Engineer: The surface this minibinder covers is mostly helical, a hydrophobic patch bordered by acidic side chains. It belongs to ClpS, the ATP-dependent Clp protease adaptor, from unclassified Armatimonadota.

Target: MPKPMPEILDTAPTILPELDTDHSGSTEPDWIVVVYNNDTNTYEEVMVILMLATGCDEQEAYIEAWEIDHYGKCVVYRASSDECRGVAEVISTIGIRVEALPGE

Starting binder: GEEDLSEEEKEELEKKYIKLIKQFAKNYSIKLLENIKNMKDDREERRKFLFDYSKEYAKLMKENIDRIEENAPVKSKALRKRIDKLEEFLKKLE

Predicted structure:
Amino acid sequence: MPKPMPEILDTAPTILPELDTDHSGSTEPDWIVVVYNNDTNTYEEVMVILMLATGCDEQEAYIEAWEIDHYGKCVVYRASSDECRGVAEVISTIGIRVEALPGE
Amino acid sequence: GEEDLSEEEKEELEKKYIKLIKQFAKNYSIKLLENIKNMKDDREERRKFLFDYSKEYAKLMKENIDRIEENAPVKSKALRKRIDKLEEFLKKLE
Repeated sequence: MPKPMPEILDTAPTILPELDTDHSGSTEPDWIVVVYNNDTNTYEEVMVILMLATGCDEQEAYIEAWEIDHYGKCVVYRASSDECRGVAEVISTIGIRVEALPGE
Repeated sequence: GEEDLSEEEKEELEKKYIKLIKQFAKNYSIKLLENIKNMKDDREERRKFLFDYSKEYAKLMKENIDRIEENAPVKSKALRKRIDKLEEFLKKLE
């Protein structure tokens, strides 16, 4: 049975990390994205979604997945509120608990 | 002509092209969300879809990078490096 093809139509929160991370001198507190452990996703699923959503490499994705697994959670991203919400939305697609929160 | 563009105008053009690639990435993430929601509690189906989705995303993103490379060469190079690393990892999972 063929599956319907989704279409790319509208604006939505970005899932591409800031390619230009020049936020030096900002006085506004950054927001963070925190991912929490679960028993349903594999390391590979978590690593792929982190690389997609945050742009990290395999080594960083593995460290973060390990921290989620062993410490129960990990801060995986820091940016503006809008960017963190978009990143969190992408991460949530694999069914893992994730939050965009004000930092510090 | 190209010779009439100020450095400020070149920077604004680069920002516009990078914004278009970000918009593509955003719209493509909606497809991930929509498709995963339609999969019941079949973990293997969701996992396979995520990996297939990521491979297709990387392929399409490279095509978009090629389209903007002349106008955003530095940022295109950085983005291509990130996409190459994603592809490399996905091949390890096969």

Analyst: All structures and binding effects here are computed, not measured. Each trial mutates the reference, meaning the best binder so far.

Engineer: The first trial makes R to Q at position 82, F to E at 89 and L to E at 93, in helix 3. R82 grazes target P17, E18 and G55, F89 sits against target M47, V48, M51 and E58, and L93 meets target E44. Should these go into affinity maturation?

Analyst: No, they are predicted to undermine binding. No reliable pose emerges, but glutamates probably suit this greasy, acid-edged patch poorly.

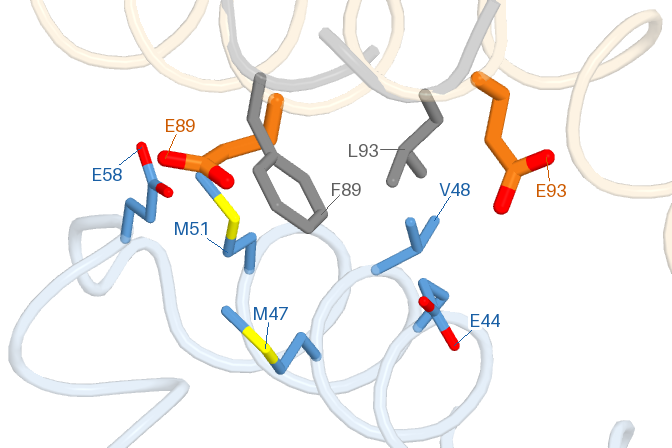
F to E at 89 and L to E at 93 on the reference pose, old side chains gray, new ones orange, and target E44, M47, V48, M51 and E58 blue. Here and below, any dashes link polar atoms that lie close in one sampled model; the text follows the consensus of the predictions, so the two can differ.

Engineer: Would you expect L to P at position 32, R to T at 47 and F to I at 89 to help? L32 touches target T93, R47 target E45, and F89 the hydrophobic patch.

Analyst: No, they are expected to hinder engagement. The placement is uncertain. Proline may disrupt helix 1, though no mutation is isolated.

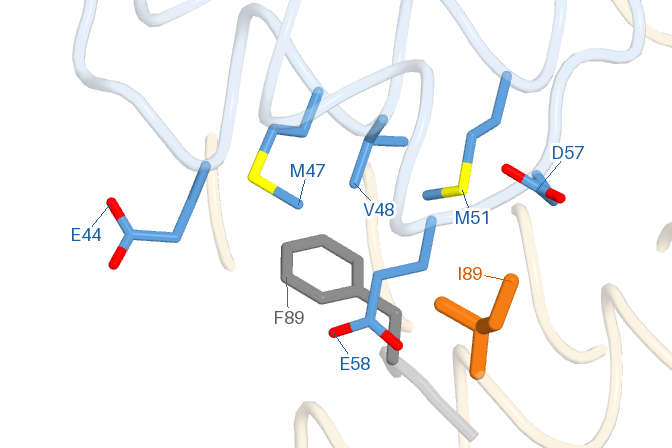
F to I at 89, with target M47, V48, M51 and E58.

Engineer: F51, in helix 2, rests on target E44 and V48. Describe the affinity change for F to W at position 51.

Analyst: Predicted affinity falls. Without a dependable pose, I can only infer that the larger ring fits poorly.

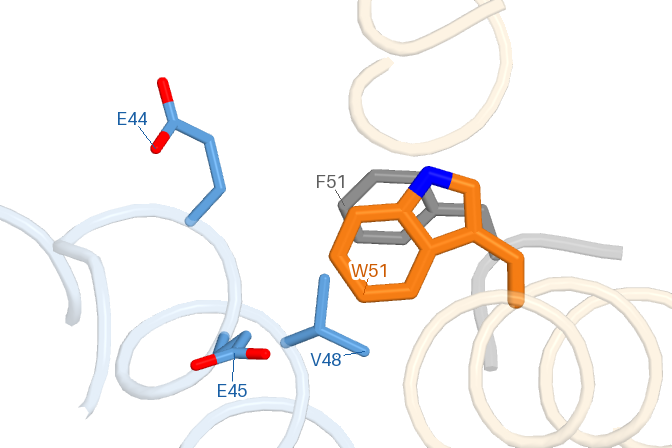
F to W at 51, with target E44, E45 and V48.

Engineer: What happens to binding with F to Y at position 89, whose ring covers target M47, V48 and M51?

Analyst: It goes down in the prediction, with the new contacts unresolved. A hydroxyl may be costly to bury among nonpolar side chains.

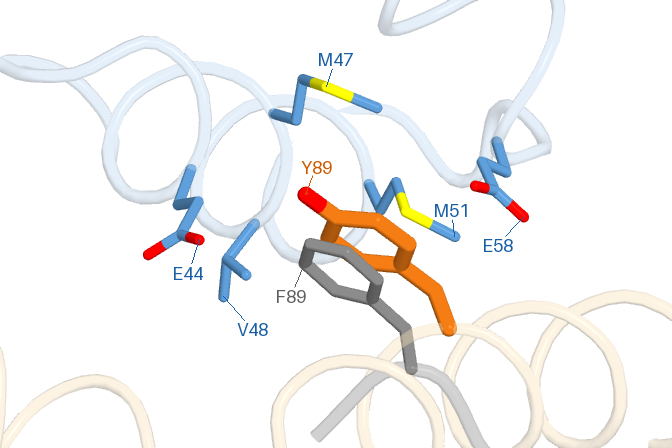
F to Y at 89, with target M47, V48, M51 and E58.

Engineer: I30, in helix 1, has no stable target contact. Identify the impact of I to M at position 30.

Analyst: Computed binding strength decreases. No clear pose results, and the contacts don't explain the loss.

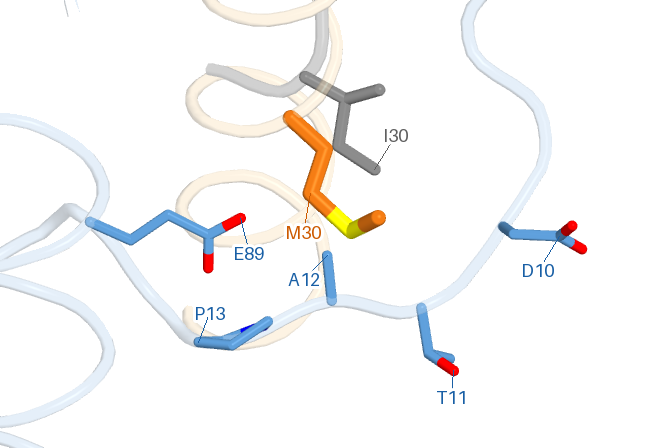
I to M at 30 on the reference pose, with target A12, P13 and E89.

Engineer: Say whether K to I at position 26 with F to M at 89 raises binding. K26, in helix 1, touches target A12, and F89 the hydrophobic patch.

Analyst: It doesn't; it lowers predicted binding and leaves the pose in doubt. Flexible methionine may replace a flat ring poorly, but either mutation could be responsible.

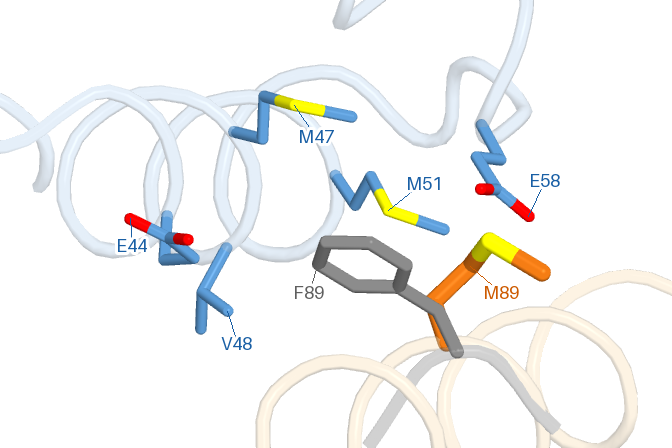
F to M at 89 on the reference pose, with target M47, V48 and M51.

Engineer: Should I to H at position 30 and L to Q at 93 go forward? I30 lacks a steady partner, while L93 leans on target E44.

Analyst: No, they seem to weaken modelled binding. The new contacts are unknown, though losing hydrophobic side chains may matter.

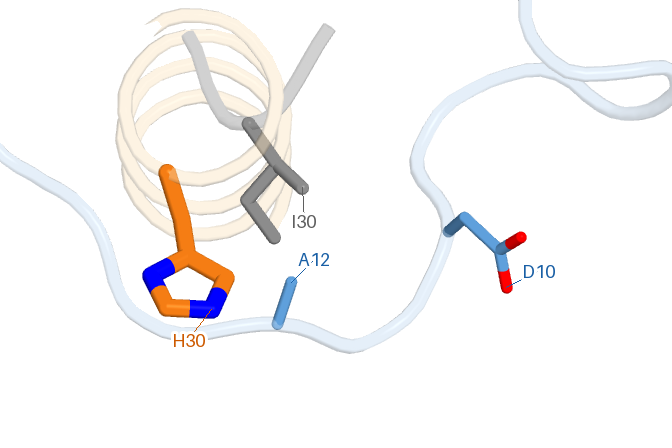
I to H at 30, with target D10 and A12.

Engineer: Would you expect E to Q at position 45 and L to V at 50, in helix 2, to help? Binder E45 has no lasting contact, and L50 lies against target E45, V48 and I94.

Analyst: No, predicted engagement suffers, so the starting design remains the reference. The pose is unsettled, but valine may be too short to fill leucine's space.

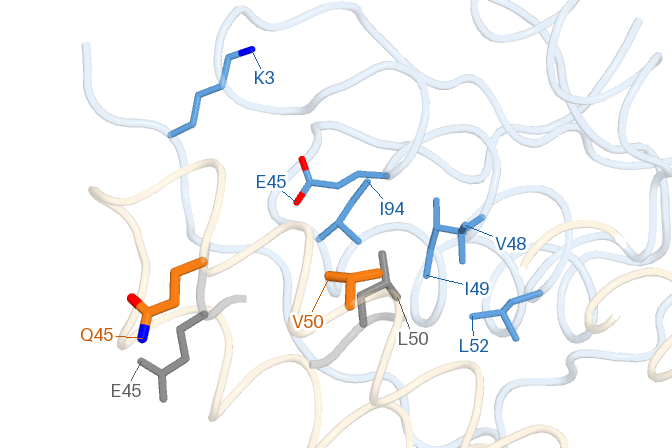
L to V at 50 and E to Q at 45, with target E45, V48, L52 and I94.

Engineer: F49, also in helix 2, has no regular target partner. How does affinity change with F to K at position 49?

Analyst: Predicted affinity rises, and this becomes the reference. K49 makes no steady contact either, but the binder shifts: its S29 gains target V90, and its Y53 leaves target L52. The benefit looks indirect, perhaps from charge complementing an acidic target.

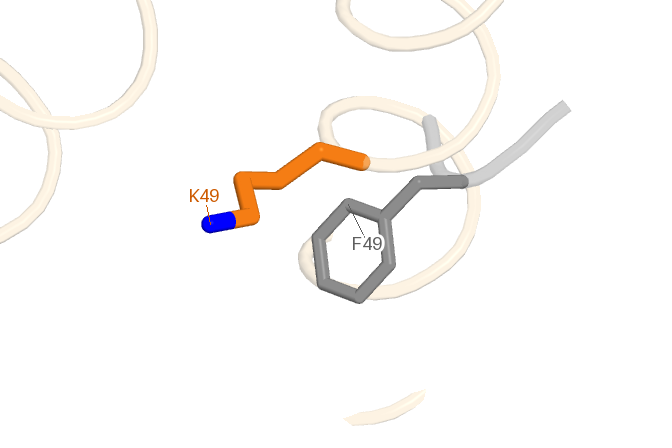
F to K at 49, with no target residue near enough to draw.

Engineer: What happens with K to S at position 40, S to N at 54 and R to H at 67? Loop residue K40 has no stable contact. In helix 2, S54 brushes target V48 and L52, and R67 meets target L9.

Analyst: Predicted binding drops sharply, with no trustworthy pose. Asparagine might crowd the hydrophobic patch, though the effects can't be separated.

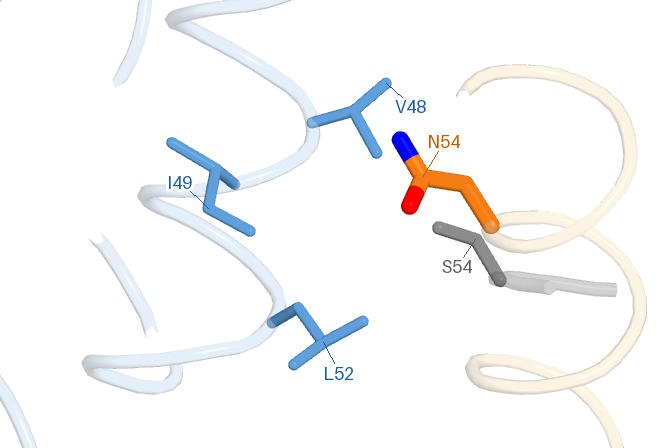
S to N at 54 on the reference pose, with target V48, I49 and L52.

Engineer: Identify the impact of F to G at position 51, N to D at 64 and F to L at 89. Both rings contact target V48, while N64, in helix 2, skims target L9 and A12.

Analyst: Computed binding strength decreases greatly. The binder finds no convincing placement, plausibly because two interface rings vanish and glycine loosens helix 2.

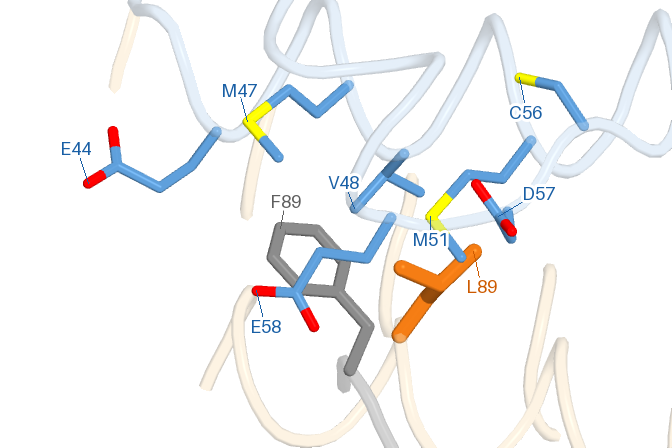
F to L at 89 on the reference pose, with target M47, V48, M51 and E58.

Engineer: Say whether L to M at position 32 with K to N at 85 raises binding. L32 now only grazes target T93, and K85, in helix 3, grazes target M51 and D57.

Analyst: It does, by a large predicted margin, and both join the reference. M32 has no steady contact, and N85 keeps the same light ones. The pose moves, bringing binder Y53 onto target L52 and binder K92 onto target E58. That reseating may explain the gain, which belongs to the pair.

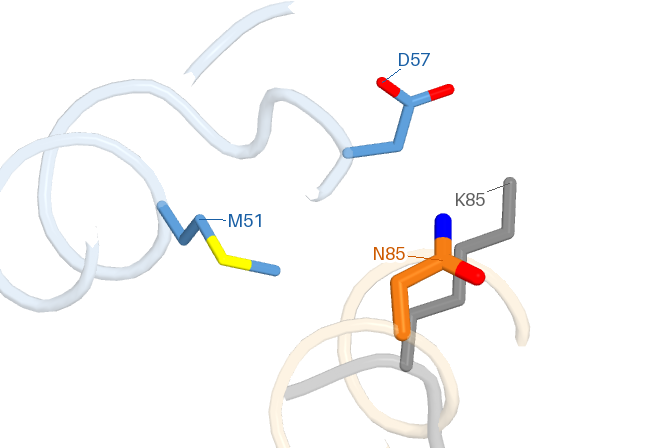
K to N at 85, with target M51 and D57.

Engineer: Should I to L at position 18, K to N at 22 and Y to A at 28 go forward? In helix 1, I18 has no consistent partner, K22 forms a salt bridge with target E83, and Y28 rests on target T14.

Analyst: No, they are predicted to undermine binding. None of the replacements holds a target contact, so the lost bridge and ring packing are likely causes.

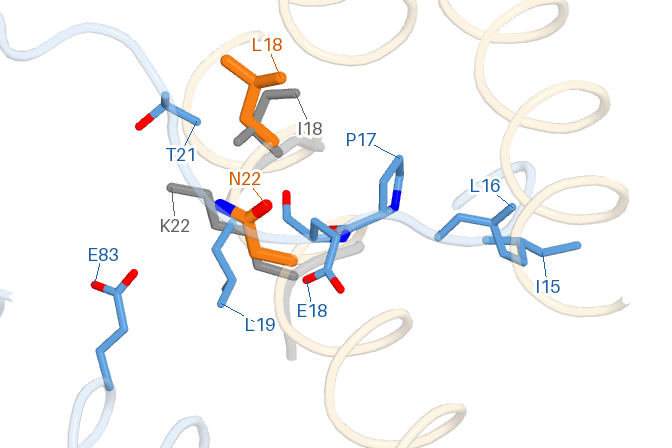
K to N at 22 and I to L at 18, with target L16, L19 and E83.

Engineer: Would you expect Y to F at position 17 and F to E at 89 to help? Y17, in helix 1, touches target L9, and F89 still covers the hydrophobic patch.

Analyst: No, they are expected to hinder engagement severely. The pose is different: F17 has no stable contact, and the new glutamate lies against target V90, T93 and the like-charged target E89. The original patch probably disfavors a carboxylate.

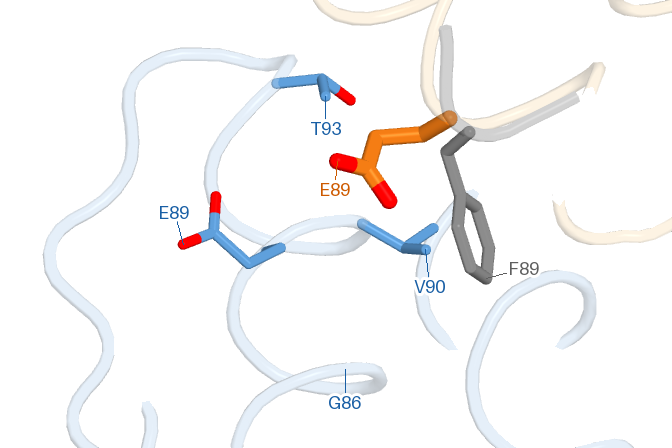
F to E at 89, the old binder laid onto the new pose, with target E89, V90 and T93.

Engineer: Describe the affinity change for E to K at position 12, K to Y at 37 and R to E at 47. In helix 1, E12 lacks a steady contact, and K37 shares a backbone hydrogen bond with target T93. R47, in helix 2, forms a salt bridge with target E44.

Analyst: Predicted affinity rises, and all three are kept. In a shifted pose, Y37 hydrogen-bonds to target E45 and packs against it, T93 and I94. E47 hydrogen-bonds to target T42, despite sitting near target E44 and E45. K12 has no steady partner, and L50 loses target I94. Tyrosine's contacts may outweigh the repulsion, but no trial isolates it.

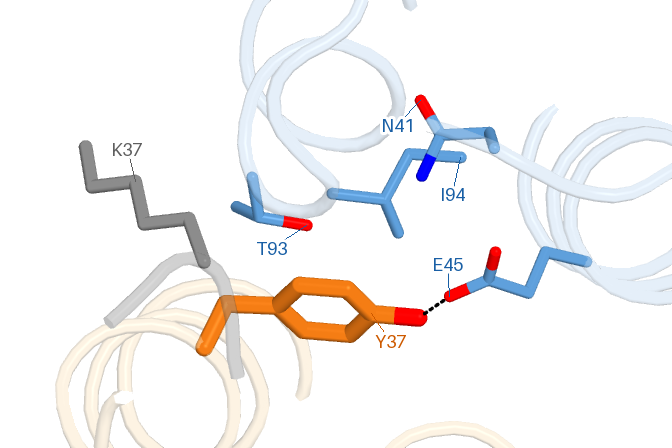
K to Y at 37, the old binder laid onto the new pose, with target E45, T93 and I94.

Engineer: N64 lightly touches target I8 and L9. What happens with N to Q at position 64?

Analyst: Predicted binding stays about level, so the reference stands. Q64 settles on target L9 while binder L93 loses target E44, possibly an even trade.

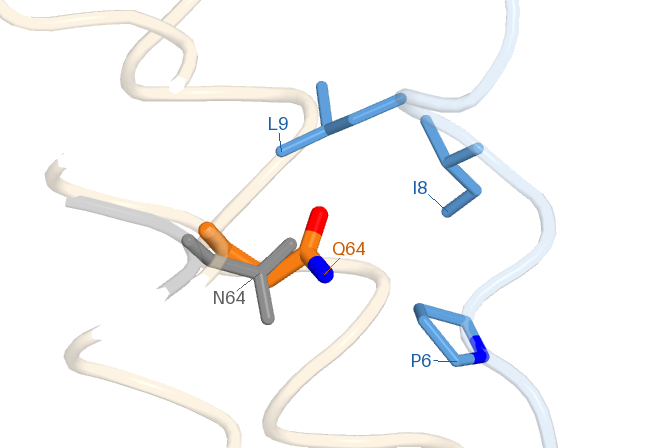
N to Q at 64, with target P6, I8 and L9.

Engineer: Which design comes out best?

Analyst: The one carrying K12, M32, Y37, E47, K49 and N85. Its interface is confidently modelled, and its predicted binding is far better than at the start.

Final binder: GEEDLSEEEKEKLEKKYIKLIKQFAKNYSIKMLENIYNMKDDREEREKKLFDYSKEYAKLMKENIDRIEENAPVKSKALRKRIDNLEEFLKKLE

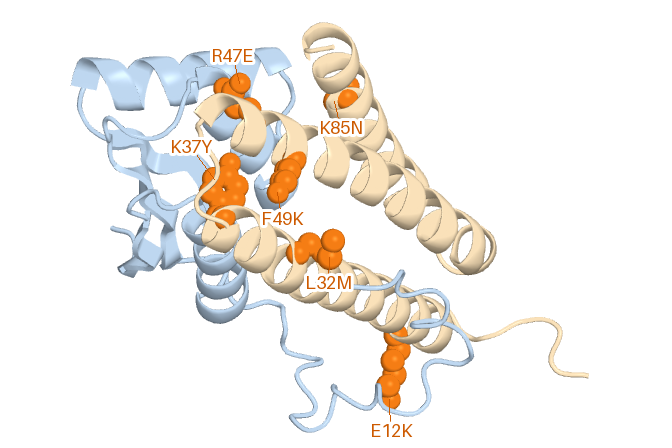
The final complex, target pale blue and binder pale orange, with mutated side chains as orange spheres.

Engineer: What does this target want from a binder?

Analyst: The predictions favor a hydrophobic center: binder F89 on target M47, V48 and M51, binder L50 and F51 on target V48, and binder Y53 and Y57 on target L52. Keep phenylalanine at 51 and 89, where even tryptophan and tyrosine, respectively, fare worse. Keep I30 too, which ends up against target E89 and V90.

At the rim, they favor partners for the target's acids: binder Y37 and R46 at target E45, binder K92 at target E58, and binder L93 packed along target E44. Lysine beats phenylalanine at 49 without steady contact. With less certainty, since these mutations come in groups, they argue against acids at 89 and 93, a shorter side chain at 50, and proline or glycine within the helices.